User: The target is a ribonuclease H-like domain containing protein from Cannabaceae.

Target sequence: MSTTAKSKNWLLPLEGWIKINTDAWDRDRGSLGAALAKDDKGGTLLAYSTFFEFDDPIVAETATLLEGIRLARDHDFRHVAFEVDCEVVTKAISGHVKYLPWEFQSLTMECKMLLHNFDLREIEWIPREINTGAHNLAI

Starting binder: MSKELLEKIKNGEQILPVSKQFKISRKKGSKEPYVSPKESEESEEIKKEILELLDGENPFEVLAAIGDYKIKN

Folding the sequences together gives this model.
Amino acid sequence: MSTTAKSKNWLLPLEGWIKINTDAWDRDRGSLGAALAKDDKGGTLLAYSTFFEFDDPIVAETATLLEGIRLARDHDFRHVAFEVDCEVVTKAISGHVKYLPWEFQSLTMECKMLLHNFDLREIEWIPREINTGAHNLAI
Amino acid sequence: MSKELLEKIKNGEQILPVSKQFKISRKKGSKEPYVSPKESEESEEIKKEILELLDGENPFEVLAAIGDYKIKN
Repeated sequence: MSTTAKSKNWLLPLEGWIKINTDAWDRDRGSLGAALAKDDKGGTLLAYSTFFEFDDPIVAETATLLEGIRLARDHDFRHVAFEVDCEVVTKAISGHVKYLPWEFQSLTMECKMLLHNFDLREIEWIPREINTGAHNLAI
Repeated sequence: MSKELLEKIKNGEQILPVSKQFKISRKKGSKEPYVSPKESEESEEIKKEILELLDGENPFEVLAAIGDYKIKN
């Protein structure tokens, strides 16, 4: 079983790309959102956190992603990979789901618009334990 | 050294500014924080320590602790 025992780890972006991970946490009366940008050497280029008054975790994750997209634009990153741990968010941005709350739809439309500003961009759903490291795979 | 800063932040010690948002950045290839009027007002020494923590294994634990600190203030 040795080949199957290793933990999964966050992967560095491809050469020349910036990888941005976002996450959100429930708090009293809202959510805490955070975004982290790392270069292809693993160096931290940007980190951000803020508080949202959204109670819905999907809305909070989407708002956090939108802040990550805005930060990437403002810092002139041109090749950007976004990773989120909420599959509903990634599906909505790709245009697959349309029966969600109004706040969520508004936020996803803005994400879609701003994503066009990059030369190359990817957005991918990843498991929560890979996204945060803070969820500690060793439990 | 940087672990001590994280513990102070988690314990709510008054070592960070009271602004509700936190933003920090670094020039590519540099270990020094980027100086910008739009970034957080932490001292340069604290920013360097935070960047060292963010380069470590649990960066989102660090960001959550900073965020929780600022919510309380």

All structures and outcomes here are computed predictions, judged at the interface rather than measured.

Is any binding penalty predicted from F22→Y/E44→I/E57→P in the binder?

Model: None; it's a predicted bonus, and this becomes the parent sequence. Y22, on the binder's strand, keeps phenylalanine's backbone hydrogen bond to target S49. Helix position 44 stays off the interface, and loop residue 57 trades a faint touch on target G133 for one on N136. These contacts don't explain the gain.

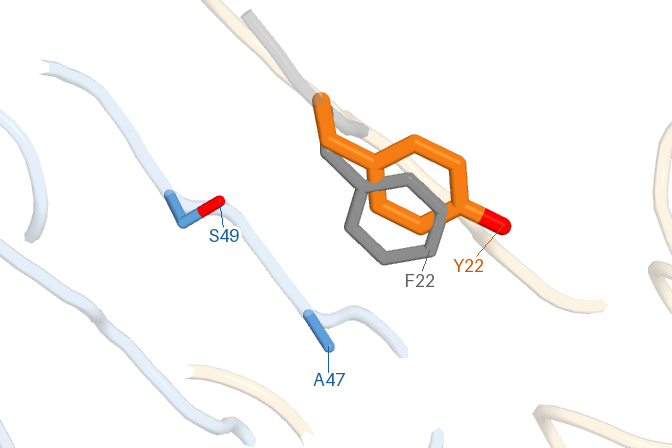
F22→Y near target A47 and S49, with the old side chain gray, the new one orange and target residues blue. Throughout, dashed lines are the polar contacts of just the one model drawn; the text goes by what most predictions agree on, which may be fewer bonds.

User: Is Y22→M/G67→S predicted to be better, worse or the same as the parent sequence?

Model: About the same, so the parent stays. M22 preserves the backbone bond to target S49. In the binder's third helix, S67 reaches target L32 and hydrogen-bonds to S49, both of which glycine only grazed, while binder I24 loses its packing against target A47.

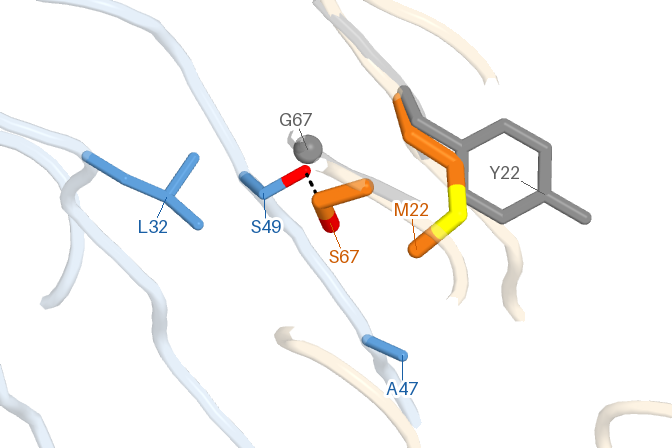
Y22→M/G67→S with target L32, A47 and S49.

User: What's F60→T/L63→Y likely to do to binding?

Model: It's predicted to diminish it greatly. Binder F60, on the third helix, lies against a broad target patch including N21, W25, A34, L36 and H135; threonine keeps only W25 and H135. Y63 gains hydrogen bonds to the target backbone at A47 and Y48 but loses leucine's contact with L36. Lost hydrophobic burial probably outweighs the new bonds.

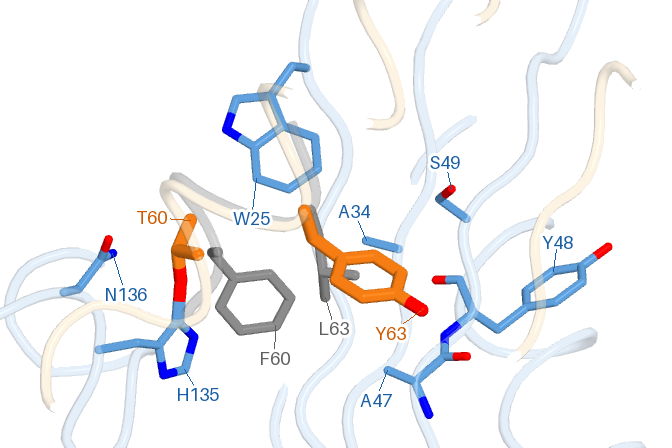
F60→T/L63→Y with target W25, A34, A47, Y48, S49 and H135.

User: Say whether D55→G/L63→S/D68→E is expected to hurt or help binding.

Model: It's expected to hurt badly, leaving no reliable placement for the binder. In the parent, D55 hydrogen-bonds to target T44, L63 covers target A34, L36 and A47, and D68 forms a salt bridge with target R27. A small polar serine seems ill suited to that greasy patch, though it isn't tested alone.

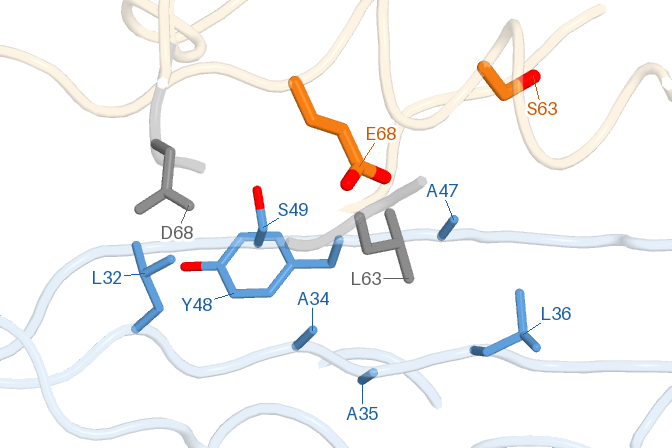
L63→S and D68→E, laid onto the earlier design's pose, with target L32, A34, L36 and A47.

User: Any predicted penalty from Q21→Y/Y22→V/S25→Y?

Model: Yes, a predicted penalty. On the binder's strand, Q21 hydrogen-bonds to target Y48 and rests against T50, whereas tyrosine finds no lasting contact. V22 keeps the backbone bond to target S49, and Y25 still meets target L46. Losing the glutamine's contacts is a plausible cause.

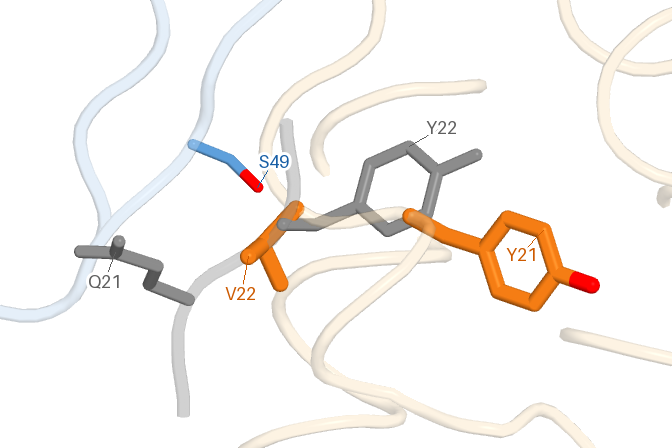
Q21→Y and Y22→V beside target S49, with the old binder laid onto the new pose.

User: How does Q21→M/L51→R compare with the parent sequence: better, worse or the same?

Model: Far worse in the prediction, with no trustworthy binding arrangement. Methionine cannot replace binder Q21's hydrogen bond to target Y48. L51, on the second helix, only skims target T44, so a charge there might instead disturb the binder's own fold.

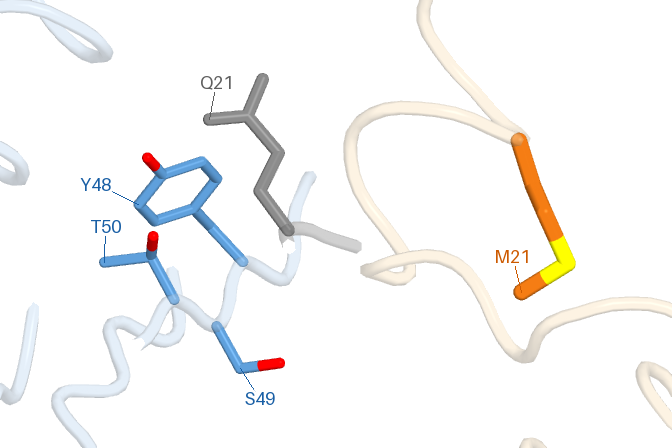
Q21→M, laid onto the earlier design's pose, with target Y48, S49 and T50.

User: What's the likely effect of Q21→F/R26→G/P59→N?

Model: It's predicted to diminish binding greatly. Binder F21 loses glutamine's contacts, and G26 loses arginine's bonds to the target backbone at T44 and L45. N59 keeps proline's contact with target L36 but not H135. Binder K23 and I24 also lose packing, suggesting that flexible glycine helps loosen the strand.

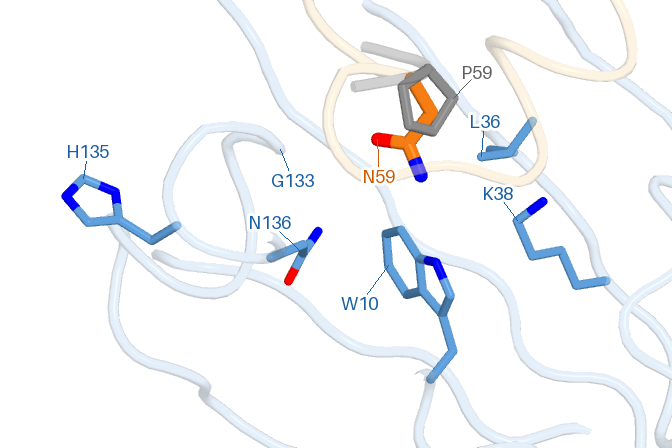
P59→N with target L36, K38, H135 and N136.

User: Does D68→L/I71→V hurt or help in the model?

Model: It hurts predicted binding. Leucine cannot form binder D68's salt bridge with target R27. Further along the third helix, the shorter V71 loses isoleucine's contacts with target R27, L32 and F51. Either lost charge pairing or lost reach could be responsible.

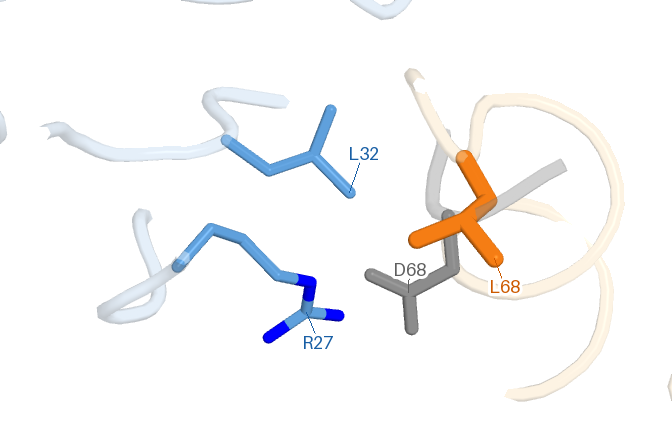
D68→L with target R27 and L32.

User: Is a binding penalty expected from Y22→N/L54→V/F60→Y?

Model: Yes, a large predicted one. Binder N22 keeps its backbone bond to target S49, while V54, on the second helix, keeps the backbone bond to target K38 but loses that to T44. Y60 stays in phenylalanine's patch and adds hydrogen bonds to the target backbone at N21 and T22, but leaves H135. Burying a hydroxyl may be costly, though the contacts don't explain so large a drop.

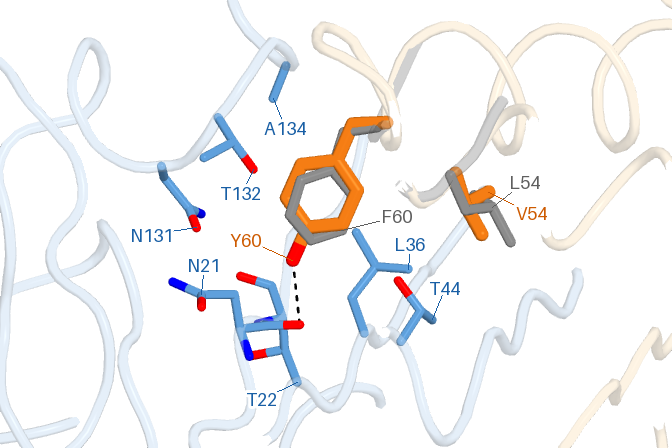
F60→Y and L54→V with target N21, T22, L36, T44 and N131.

User: Is R26→Q/D68→T better, worse or the same for predicted binding?

Model: Far worse. Binder Q26 retains arginine's bonds to the target backbone at T44 and L45, but T68 gives up the salt bridge and merely brushes target R27 and L32. As with leucine there, the missing negative charge is a suspect, although losing arginine may matter too.

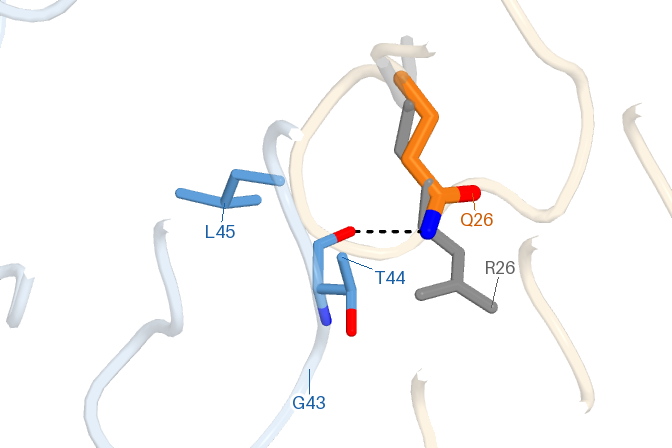
R26→Q with target G43, T44 and L45.

User: What's K23→V/I24→V/A64→K likely to do?

Model: It's expected to enhance binding, making this the new parent sequence. Binder V23 only lightly touches target L46, Y48 and L71, which lysine lay against. V24 keeps the backbone bond to target A47, and K64, like alanine, meets target W25. Nearby, binder K20 gains backbone bonds to target T50 and F51, and Q21 switches its hydrogen bond from target Y48 to E67. Valine favors strands, so the pairing may settle better, but no single substitution can be credited.

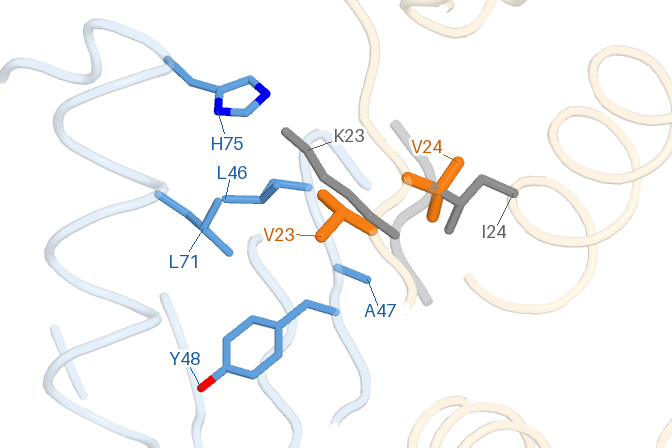
K23→V and I24→V with target L46, A47, Y48, L71 and H75.

User: Say whether V23→A/K28→Y should hurt or help.

Model: It's predicted to hurt. Binder A23 no longer reaches target L46 or L71, and binder S25 and Y34 lose target H75. Loop residue Y28 keeps lysine's contacts with target D39 and L45, but brings no positive charge to the acidic D39 and D40. Either substitution could contribute.

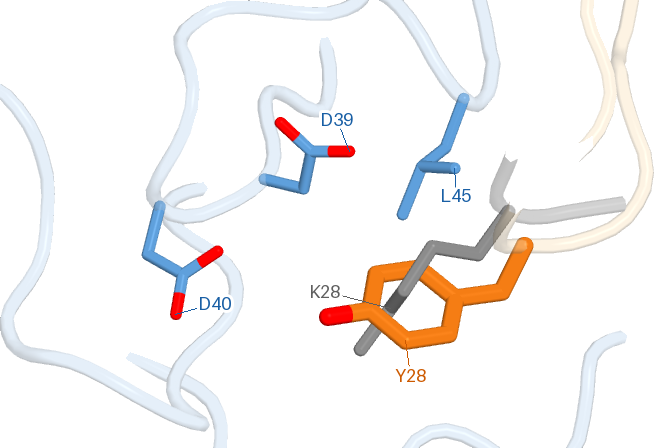
K28→Y with target D39, D40 and L45.

User: Any modelled penalty from P59→D/L63→D?

Model: Yes, a severe one, with no dependable modelled complex. Binder P59 normally rests on target L36 and H135, and L63 on A34, A47 and S49. Pressing carboxylates against this largely nonpolar surface probably costs too much lost hydration.

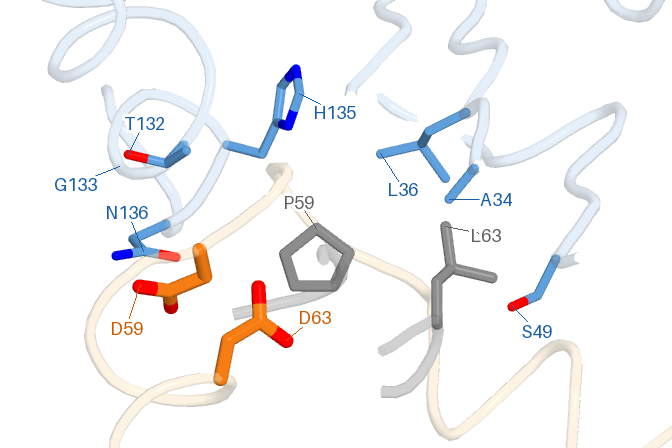
L63→D and P59→D, laid onto the earlier design's pose, with target A34, L36, S49 and H135.

User: Would K20→Q/Y22→Q/L51→Y be better, worse or the same as the parent sequence?

Model: Far worse, by prediction. Binder Q20 loses lysine's backbone bonds to target T50 and F51, and Q21 loses target T50 and E67. Q22 holds on to target S49, while Y51 has less contact with target T44 than leucine does. The start of the strand appears to peel away.

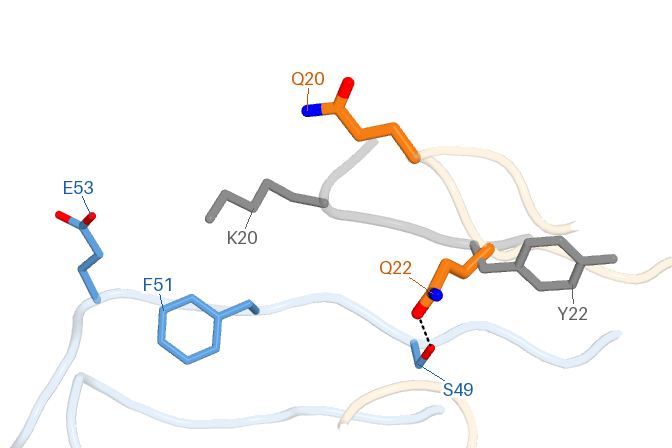
Y22→Q and K20→Q with target S49, F51 and E53.

User: What's Y34→F/D55→G/I71→L likely to do to binding?

Model: Little or nothing is predicted to change, so the parent stays. Binder F34, in a loop, meets target H75 as tyrosine does. G55 drops aspartate's hydrogen bonds to target T44, and binder L71 keeps target R27 and F51 but not L32. D55's bonds thus seem dispensable, which points suspicion away from D55→G in the fourth round.

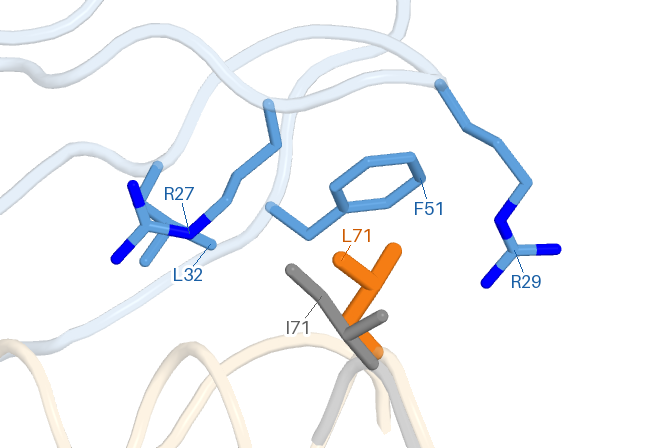
I71→L with target R27, R29, L32 and F51.

User: Is Y34→H/L54→N/F60→Q predicted to hurt or help?

Model: To hurt greatly; the binder has no convincing position on the target. The parent's Y34 touches target H75, its L54 meets target L36 and T44, and its F60 covers the patch around target W25, A34 and L36. All become more polar, probably sacrificing hydrophobic burial.

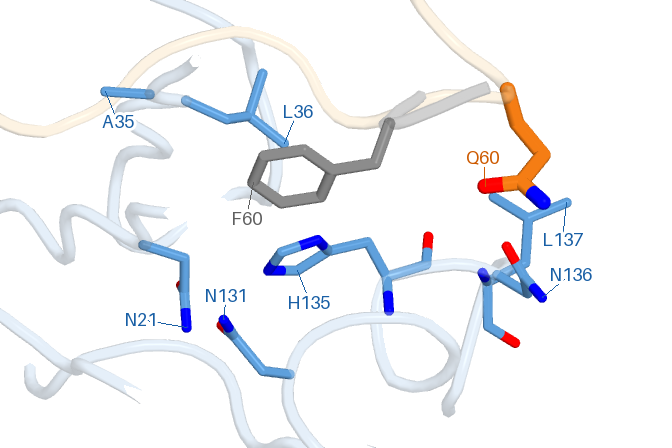
F60→Q, laid onto the earlier design's pose, with target N21, L36, N131 and H135.

User: Does Y22→R/P59→A carry a predicted penalty?

Model: Yes, a large one. Unlike the earlier replacements there, binder R22 loses the backbone bond to target S49, and only grazes A47. A59 loses proline's contact with target H135 and hardly reaches L36. Binder L63 and I66 also let go of target S49, suggesting that strand and helix both slip.

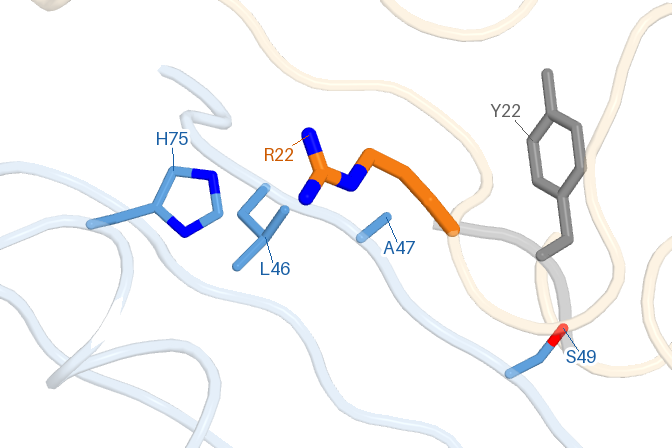
Y22→R with target L46, A47, S49 and H75.

User: Is V24→T/N58→Y/I71→L better, worse or the same?

Model: It's predicted to be worse. Binder T24 keeps the backbone bond to target A47, and loop residue Y58 gains contact with target N136, but K20 loses its backbone bonds to target T50 and F51. I71→L again gives up target L32; since it appeared in a neutral round, the other substitutions are likelier causes.

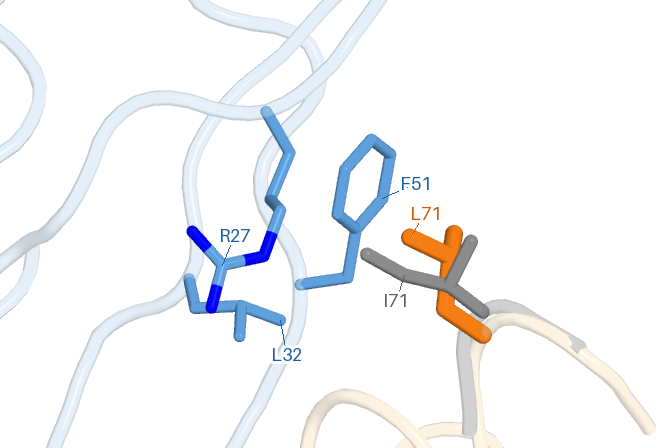
I71→L with target R27, L32 and F51.

User: What's D68→E/K70→L likely to do?

Model: It's predicted to enhance binding, and it becomes the parent sequence. The longer binder E68 keeps the salt bridge with target R27 and also reaches L32. L70 settles against target S49 and F51, where lysine had no lasting contact. Added nonpolar contact with the charge pair preserved plausibly outweighs the backbone bonds lost from binder K20 to target F51 and binder G67 to target S49.

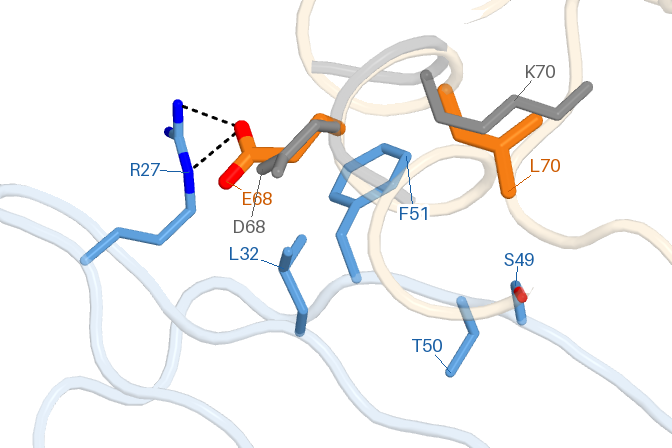
D68→E/K70→L with target R27, L32, S49, T50 and F51.

User: Which design is best overall, and what does this target want?

Model: The best carries F22→Y/K23→V/I24→V/E44→I/E57→P/A64→K/D68→E/K70→L. It is predicted to bind far better than the start, with a confidently modelled interface.

Its sequence is: MSKELLEKIKNGEQILPVSKQYVVSRKKGSKEPYVSPKESEESIEIKKEILELLDGPNPFEVLKAIGEYLIKN

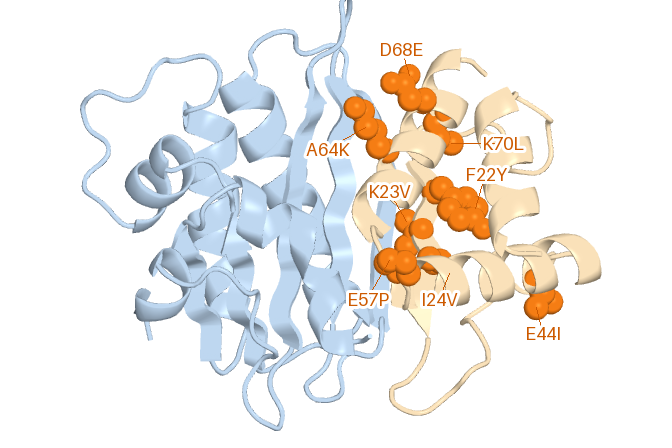
The whole final complex, with the target pale blue, the binder pale orange and side chains that differ from the start as orange spheres.

The predictions favor a binder strand whose positions 22, 24 and 26 pair with the target backbone at S49, A47 and L45. Along it, they favor K20, a hydrogen-bonding Q21, an aromatic or methionine at 22, valines at 23 and 24, and R26.

They also favor a nonpolar helix face: binder P59, F60 and L63, supported by L54 from the second helix, over target W25, A34, L36 and A47. Further along, they favor an acid at binder position 68 facing target R27, and leucine or isoleucine at 70 and 71 against target F51. Binder D55 and the hydroxyl of Y34 look optional.

Because substitutions come in groups, individual preferences remain inferences. Still, the predictions argue against small, polar or charged replacements on the nonpolar face, tyrosine at 60 or 63, removing the acid at 68, and loosening the strand. Extra hydrogen bonds alone do not make a design better.